The target was an ArsR family transcriptional regulator from Bacillus.

Target sequence: MLNDNVIKFKALADETRLKILYEISQNNRLCVSDLQEIFKMPQSKMSYHLKLLLSSKIITKHNQAQWSFYEVNHEEIKKLVSPAVYEMLIKRAVESK

Starting antibody Fv, numbered sequentially along each chain: VH: QVQLQESGPGLVKPSETLSLTCTVSGFDMSGAFLHWVRQAPGKGLEWLGVIDGSGLTLYNTPFTSRLTISVDTSKNQFSLKLSSVTAADTAVYYCARELAQIQEHWGQGTLVTVSS VL: EIVLTQSPDFQSVTPKEKVTITCRASQSVSTDLHWYQQKPDQSPKLLIKHASTLLSGIPSRFSGSGSGTDFTLTINSLEAEDAATYYCQQVDFMLTTFGQGTKLEIK

In silico complex, binder last:
Amino acid sequence: MLNDNVIKFKALADETRLKILYEISQNNRLCVSDLQEIFKMPQSKMSYHLKLLLSSKIITKHNQAQWSFYEVNHEEIKKLVSPAVYEMLIKRAVESK
Amino acid sequence: QVQLQESGPGLVKPSETLSLTCTVSGFDMSGAFLHWVRQAPGKGLEWLGVIDGSGLTLYNTPFTSRLTISVDTSKNQFSLKLSSVTAADTAVYYCARELAQIQEHWGQGTLVTVSS
Amino acid sequence: EIVLTQSPDFQSVTPKEKVTITCRASQSVSTDLHWYQQKPDQSPKLLIKHASTLLSGIPSRFSGSGSGTDFTLTINSLEAEDAATYYCQQVDFMLTTFGQGTKLEIK
Repeated sequence: MLNDNVIKFKALADETRLKILYEISQNNRLCVSDLQEIFKMPQSKMSYHLKLLLSSKIITKHNQAQWSFYEVNHEEIKKLVSPAVYEMLIKRAVESK
Repeated sequence: QVQLQESGPGLVKPSETLSLTCTVSGFDMSGAFLHWVRQAPGKGLEWLGVIDGSGLTLYNTPFTSRLTISVDTSKNQFSLKLSSVTAADTAVYYCARELAQIQEHWGQGTLVTVSS
Repeated sequence: EIVLTQSPDFQSVTPKEKVTITCRASQSVSTDLHWYQQKPDQSPKLLIKHASTLLSGIPSRFSGSGSGTDFTLTINSLEAEDAATYYCQQVDFMLTTFGQGTKLEIK
């Protein structure tokens, strides 16, 4: 319980990972090549961030053919944070101020 | 600027293989997803399949036995082959570039007629 | 396979009027539903992504709504240039399905 939540909070405690999470949420699902194009980031750096988000269960992975797609695990985030923080994480760029 | 242009023979005989090329520019093919979509005269859009820059493909189920999509990143080209064609394969064929599963950029299309 | 059914197949409409086109999915697609416009002898053009997000450069008279199985494209105050065929599209991890299309003509 506590150790599990520490891993999740550590995964969210990074500006780049929060931006990645947002981009996945706005497009419903993305693969690594989509994220590399959006962020202009080398595959090794992107894979590092995705591993942290995946191992913490903040995102989930779905394989289609030989492609891996990543989706937001909304239920896990909702268990971790208030509804207000959840809206901030998933929808904040729609009304950026 | 992203550009796609379809090319190939406009007429193909029944039972032969339809072969088309899409020449692309304005993006890196190695990270791209490229689709083929067709439209029979007076009919709707029909998705055929997708390929990535490494050559991995996914085909629409009715076409899995007849369709081959391939890529040559050194020539900025990808291609379509559809075997054993009939009059039902007469259509305008489009290539399209995708980012995040949405086709924002389309070629202008090329008509292929299957006729004796 | 997900089937998309559009309504109506064809509509003849008067300029300045409101037009509503529907798309029904055979199973829930969440908001993975997109709208295209195709004018005669042209390639399709993306109008709306993720059910309701209007692409840059598309007139504000176009809007989209819906989630799950029932989706609507609305044109508020139709213009003559809006005469076209409209398609909904669903994507399920690269697997793509289009609706059969709705043709709009201007009276």

All structures and binding outcomes described here were predicted by computer rather than measured.

Carrying VH G31→L, the binder was predicted to interact far more weakly with the target than did the starting design, which remained the baseline. The glycine, in CDR-H1, had only grazed target S33. The leucine variant could not be placed reliably on the target, so its contacts offered no explanation.

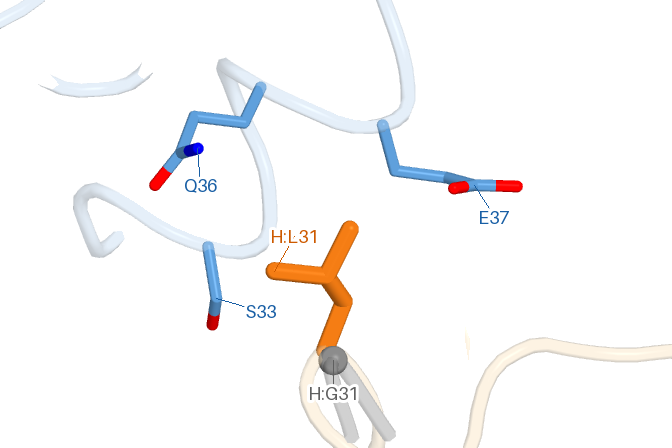
VH G31→L is overlaid on the earlier pose near target S33, Q36 and E37, with the old residue gray, the new one orange and the target residues blue. The close-ups each come from a single predicted structure, whose polar contacts are dashed; the discussion ignores those that don't recur across predictions.

The next step, VH L56→N in CDR-H2, could be called a winner for predicted binding. Both leucine and asparagine lay against target Q66 and W67. Since the partners were unchanged, the advantage may have come from a polar side chain suiting a site beside a glutamine and perhaps partly open to water. VH N56 entered the baseline.

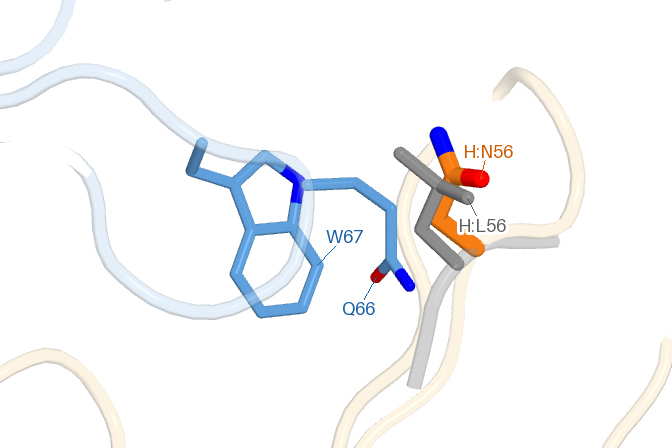
VH L56→N is shown beside target Q66 and W67.

Against the target, the VH L58→D form performed far worse than the baseline in the prediction. This CDR-H2 leucine had rested on target W67, whereas the variant had no dependable binding orientation. A short, charged aspartate was probably a poor substitute for hydrocarbon against the indole ring, since a carboxylate is costly to remove from water. Leucine was retained.

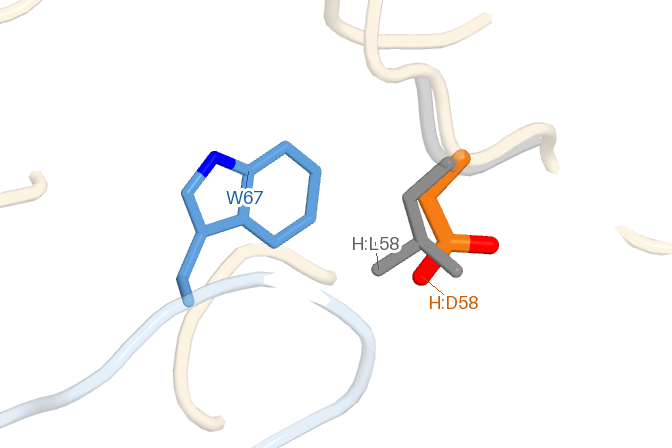
VH L58→D is shown with target W67.

The outcome of VH Q101→V in CDR-H3 was a less stable modelled complex. Glutamine had hydrogen-bonded to the backbone of target R29 and packed against target R29 and F69. Valine, shorter and without a polar tip, merely brushed target D34 and F69. Backbone hydrogen bonds appeared from VL D92 and M94 to target Q64, but apparently did not make up the loss, and the replacement was dropped.

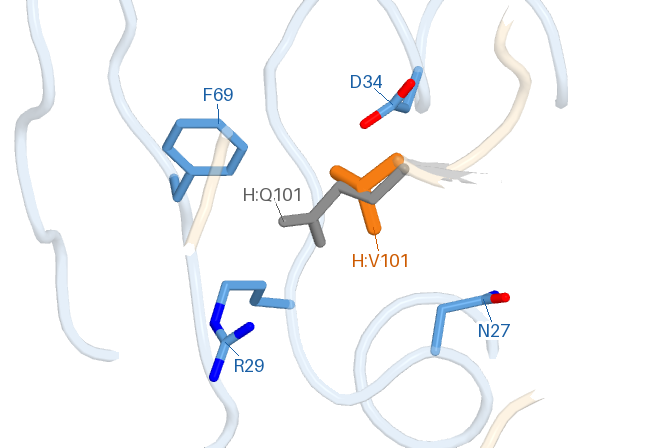
VH Q101→V is shown among target N27, R29, D34 and F69.

Compared with the baseline, VH L58→I ranked worse in predicted binding. Isoleucine kept the contact with target W67 and added one with target A65, while VL D92 gained a salt bridge to target R29. These contacts did not explain the decline, although branching nearer the backbone may have altered the fit against the ring. Leucine again stayed.

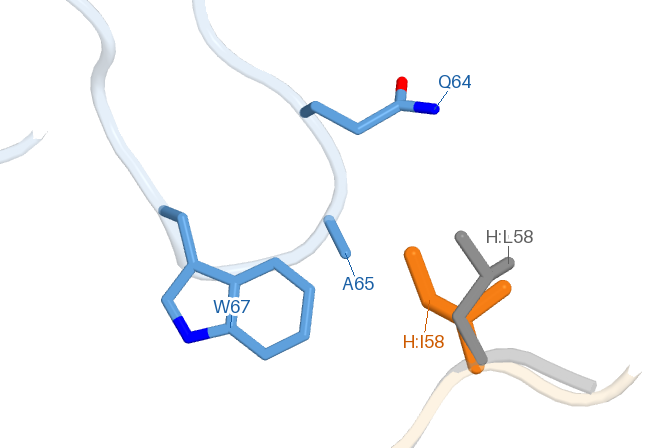
VH L58→I is shown with target Q64, A65 and W67.

With VL D92→L in CDR-L3, the binder formed a stronger predicted interaction than the baseline did. In the baseline, the aspartate had made no persistent contact with the target, and leucine only skimmed target R29. So light a touch hardly accounted for the gain; removing a charge with no steady partner at the edge of the interface may have helped. VL L92 was carried forward alongside VH N56.

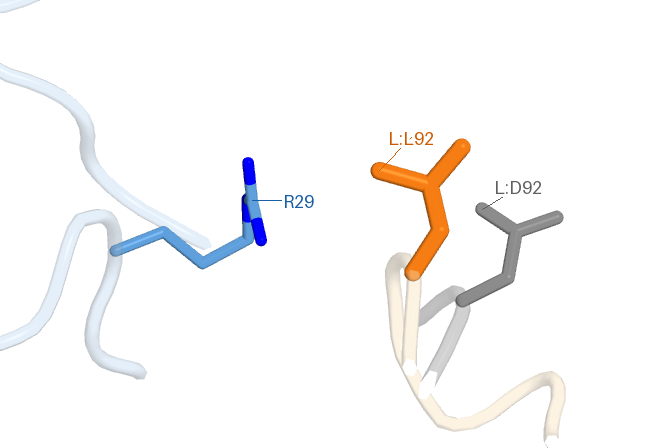
VL D92→L is shown near target R29.

VL D32→E in CDR-L1 counted as a loser for predicted binding. Both residues packed against target N28 and hydrogen-bonded to it, but only aspartate formed a salt bridge with target R29. The extra methylene of glutamate presumably carried the charge out of position, and new backbone hydrogen bonds from VL V91 and L92 to that arginine did not appear to compensate. Aspartate was kept.

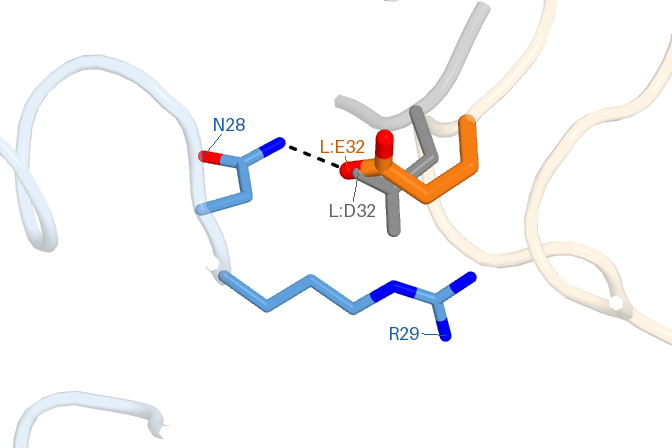
VL D32→E is shown with target N28 and R29.

Tried again on the current baseline, the VH G31→L form was predicted to perform better against the target. Where glycine had scarcely reached target S33, leucine lay along S33, Q36 and E37 of the target helix, plausibly filling vacant space. The same replacement had fared far worse before VH N56 and VL L92 were present. Its effect therefore seemed to depend on the surrounding sequence, though the contacts did not reveal why. VH L31 joined the baseline.

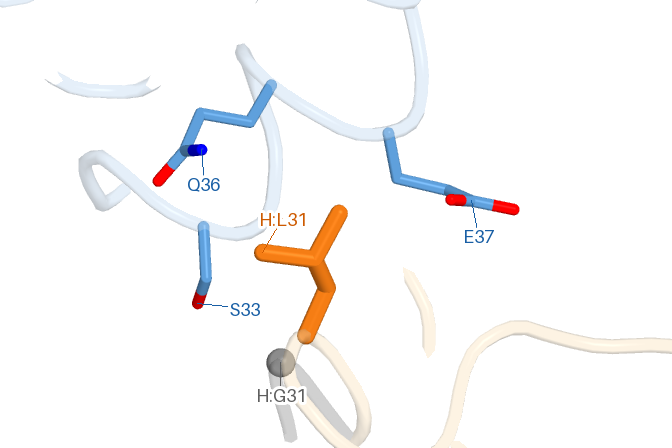
VH G31→L is shown beside target S33, Q36 and E37.

VH N56→S left the predicted stability of the complex about unchanged. Serine met target Q66 and W67 just as asparagine had. Together with the earlier comparison against leucine, this suggested that the position favored a small polar residue without requiring an amide. The baseline kept asparagine.

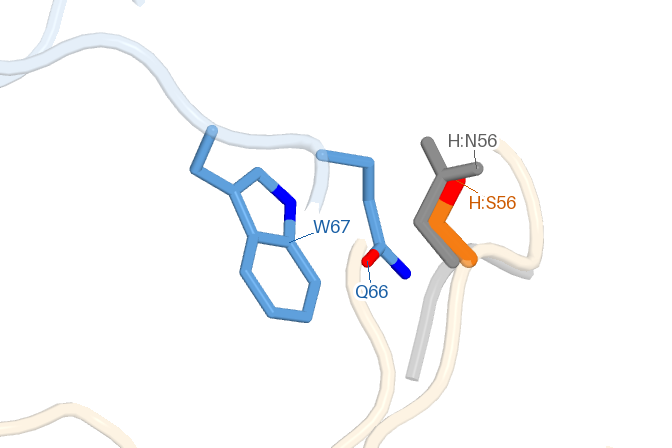
VH N56→S is shown with target Q66 and W67.

Set against the baseline, VH L31→I was roughly equivalent in computed binding. Isoleucine covered the same patch of target S33, Q36 and E37, so this surface seemed tolerant of either branching pattern. A close approach between the like charges of VH D28 and target E37 also disappeared, without evident benefit. Leucine remained.

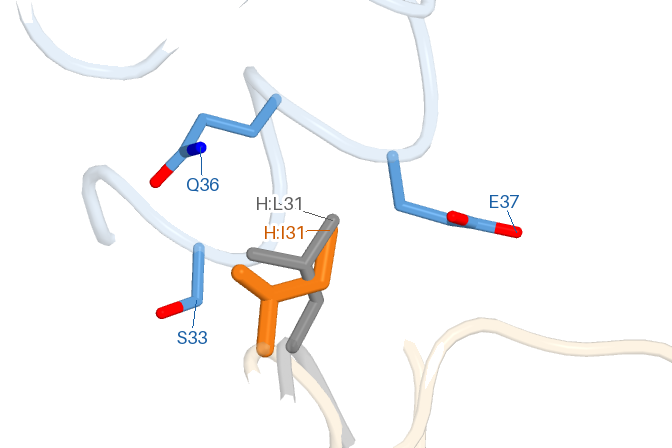
VH L31→I is shown beside target S33, Q36 and E37.

Carrying VH L58→F, the binder was expected to hold the target more weakly than the baseline did. Phenylalanine still lay against target W67, so no lost contact explained the result. Aromatic rings can pair favorably, but this larger, stiffer side chain may have fitted less well. Leucine was retained, having outranked aspartate, isoleucine and phenylalanine, a pattern suggesting that shape mattered here as well as hydrophobicity.

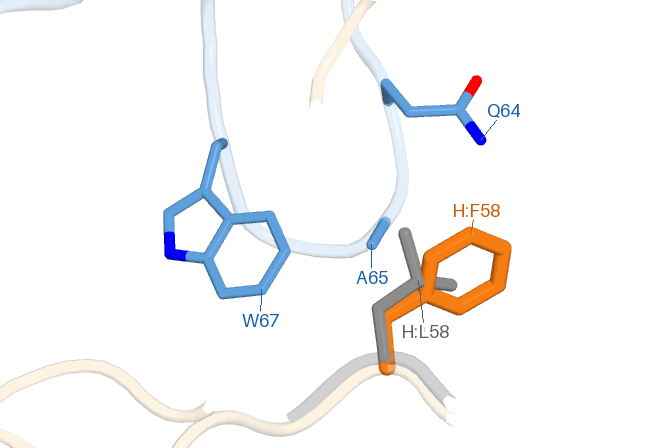
VH L58→F is shown with target Q64, A65 and W67.

The step VH Q101→N could be called neutral for predicted binding. Asparagine gave up the packing against target R29 and F69, but hydrogen-bonded to the target backbone at N27 and R29. The contrast with valine suggested that an amide able to reach the backbone mattered more than its exact length. Glutamine stayed in the baseline.

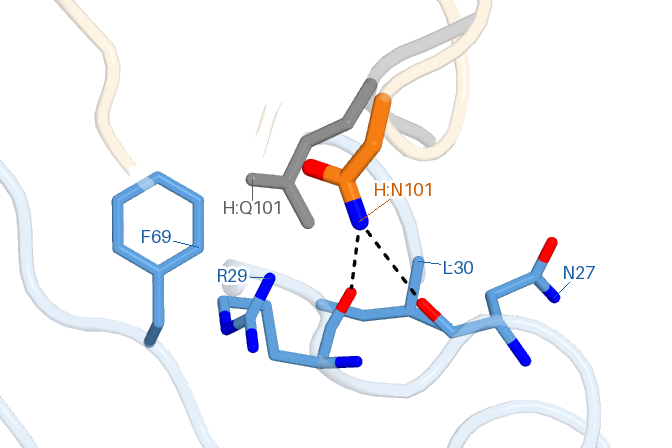
VH Q101→N is shown among target N27, R29, L30 and F69.

Against the target, the VH R97→A form was computed to perform far worse than the baseline. This CDR-H3 arginine had formed a salt bridge with target E37; alanine made no lasting contact, and the binder shifted on the target. VH L31 lost target Q36, VH F33 exchanged target C31 for F69, and VH E98 gained packing and a salt bridge with target R29. VH D28 also moved away from the like charge of target E37.

The arginine probably helped to set the binding orientation, whether by pairing with the acidic helix or by supporting its own loop, and the new contacts seemed a poor exchange. It was retained.

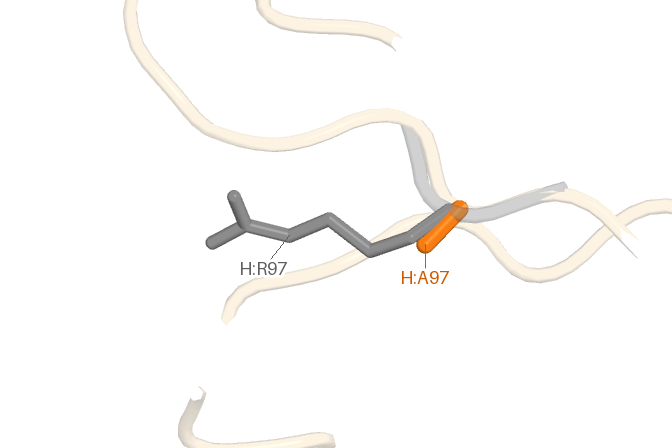
VH R97→A is shown with the old binder laid onto the new pose and no target residue near enough to be drawn.

The outcome of VH V50→L in CDR-H2 was a modelled complex of much the same stability. Both side chains rested against target W67. There was apparently room for an extra carbon but little to gain from it, and valine was kept.

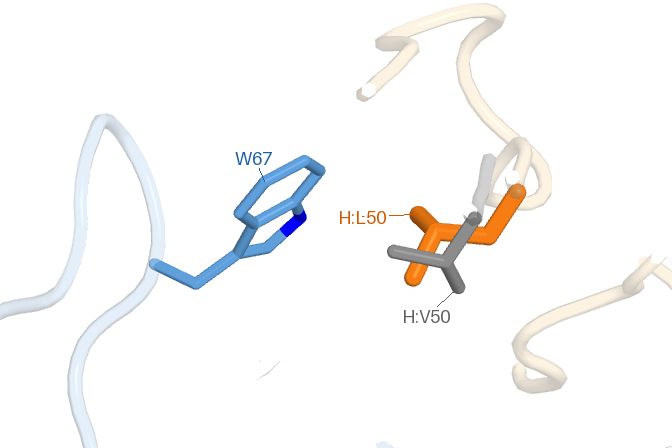
VH V50→L is shown beside target W67.

Relative to the baseline, VH L31→T ranked about equal in predicted binding. Threonine preserved the packing against target S33 and Q36 and met target E37 through a hydrogen bond instead. The polar contact may have offset the smaller nonpolar surface. Leucine stayed in place.

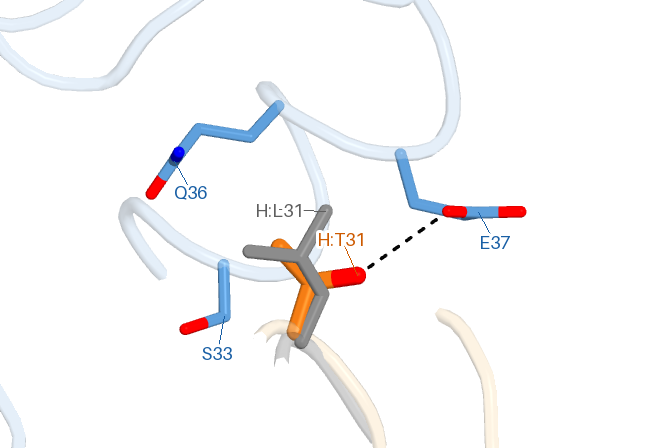
VH L31→T is shown with target S33, Q36 and E37.

The best design overall carried VH G31→L / VH L56→N / VL D92→L. It ranked far above the starting design in predicted binding, and its interface was modelled with confidence.

Final sequence: VH: QVQLQESGPGLVKPSETLSLTCTVSGFDMSLAFLHWVRQAPGKGLEWLGVIDGSGNTLYNTPFTSRLTISVDTSKNQFSLKLSSVTAADTAVYYCARELAQIQEHWGQGTLVTVSS VL: EIVLTQSPDFQSVTPKEKVTITCRASQSVSTDLHWYQQKPDQSPKLLIKHASTLLSGIPSRFSGSGSGTDFTLTINSLEAEDAATYYCQQVLFMLTTFGQGTKLEIK

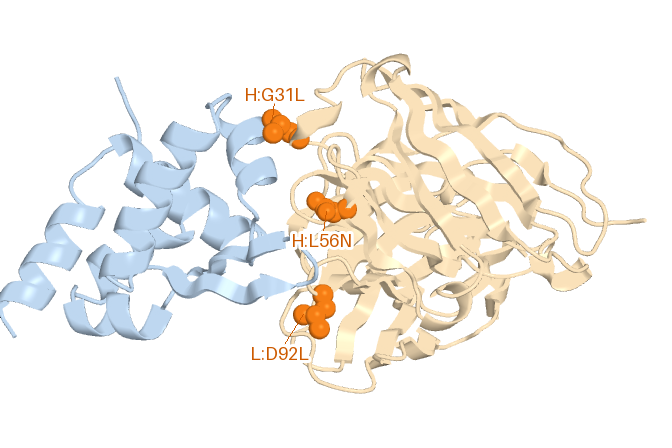
The whole final complex is shown with the target pale blue, the binder pale orange and the side chains that differ from the start as orange spheres.

Taken together, the predictions favored a binder that surrounded target W67 and placed complementary charges at target R29 and E37. The tryptophan was met by VH F33, V50, D52, N56 and L58 and by VL M94, while VL F93 covered target R29, H62, Q64 and F69 nearby. Among the positions varied in this group, VH 58 preferred leucine, VH 50 accepted valine or leucine, and VH 56 suited a small polar residue.

For the polar contacts, the predictions favored arginine at VH 97 opposite target E37, aspartate at VL 32 opposite target N28 and R29, and glutamine or asparagine at VH 101 to reach the target backbone. Leucine was preferred to aspartate at VL 92. Once VH N56 and VL L92 were present, leucine, isoleucine and threonine served about equally at VH 31 against the target helix. The changes to avoid, by these predictions, were removing the VH 97 arginine, lengthening the VL 32 acid, exchanging the VH 101 amide for valine, and putting an acidic, β-branched or aromatic side chain at VH 58.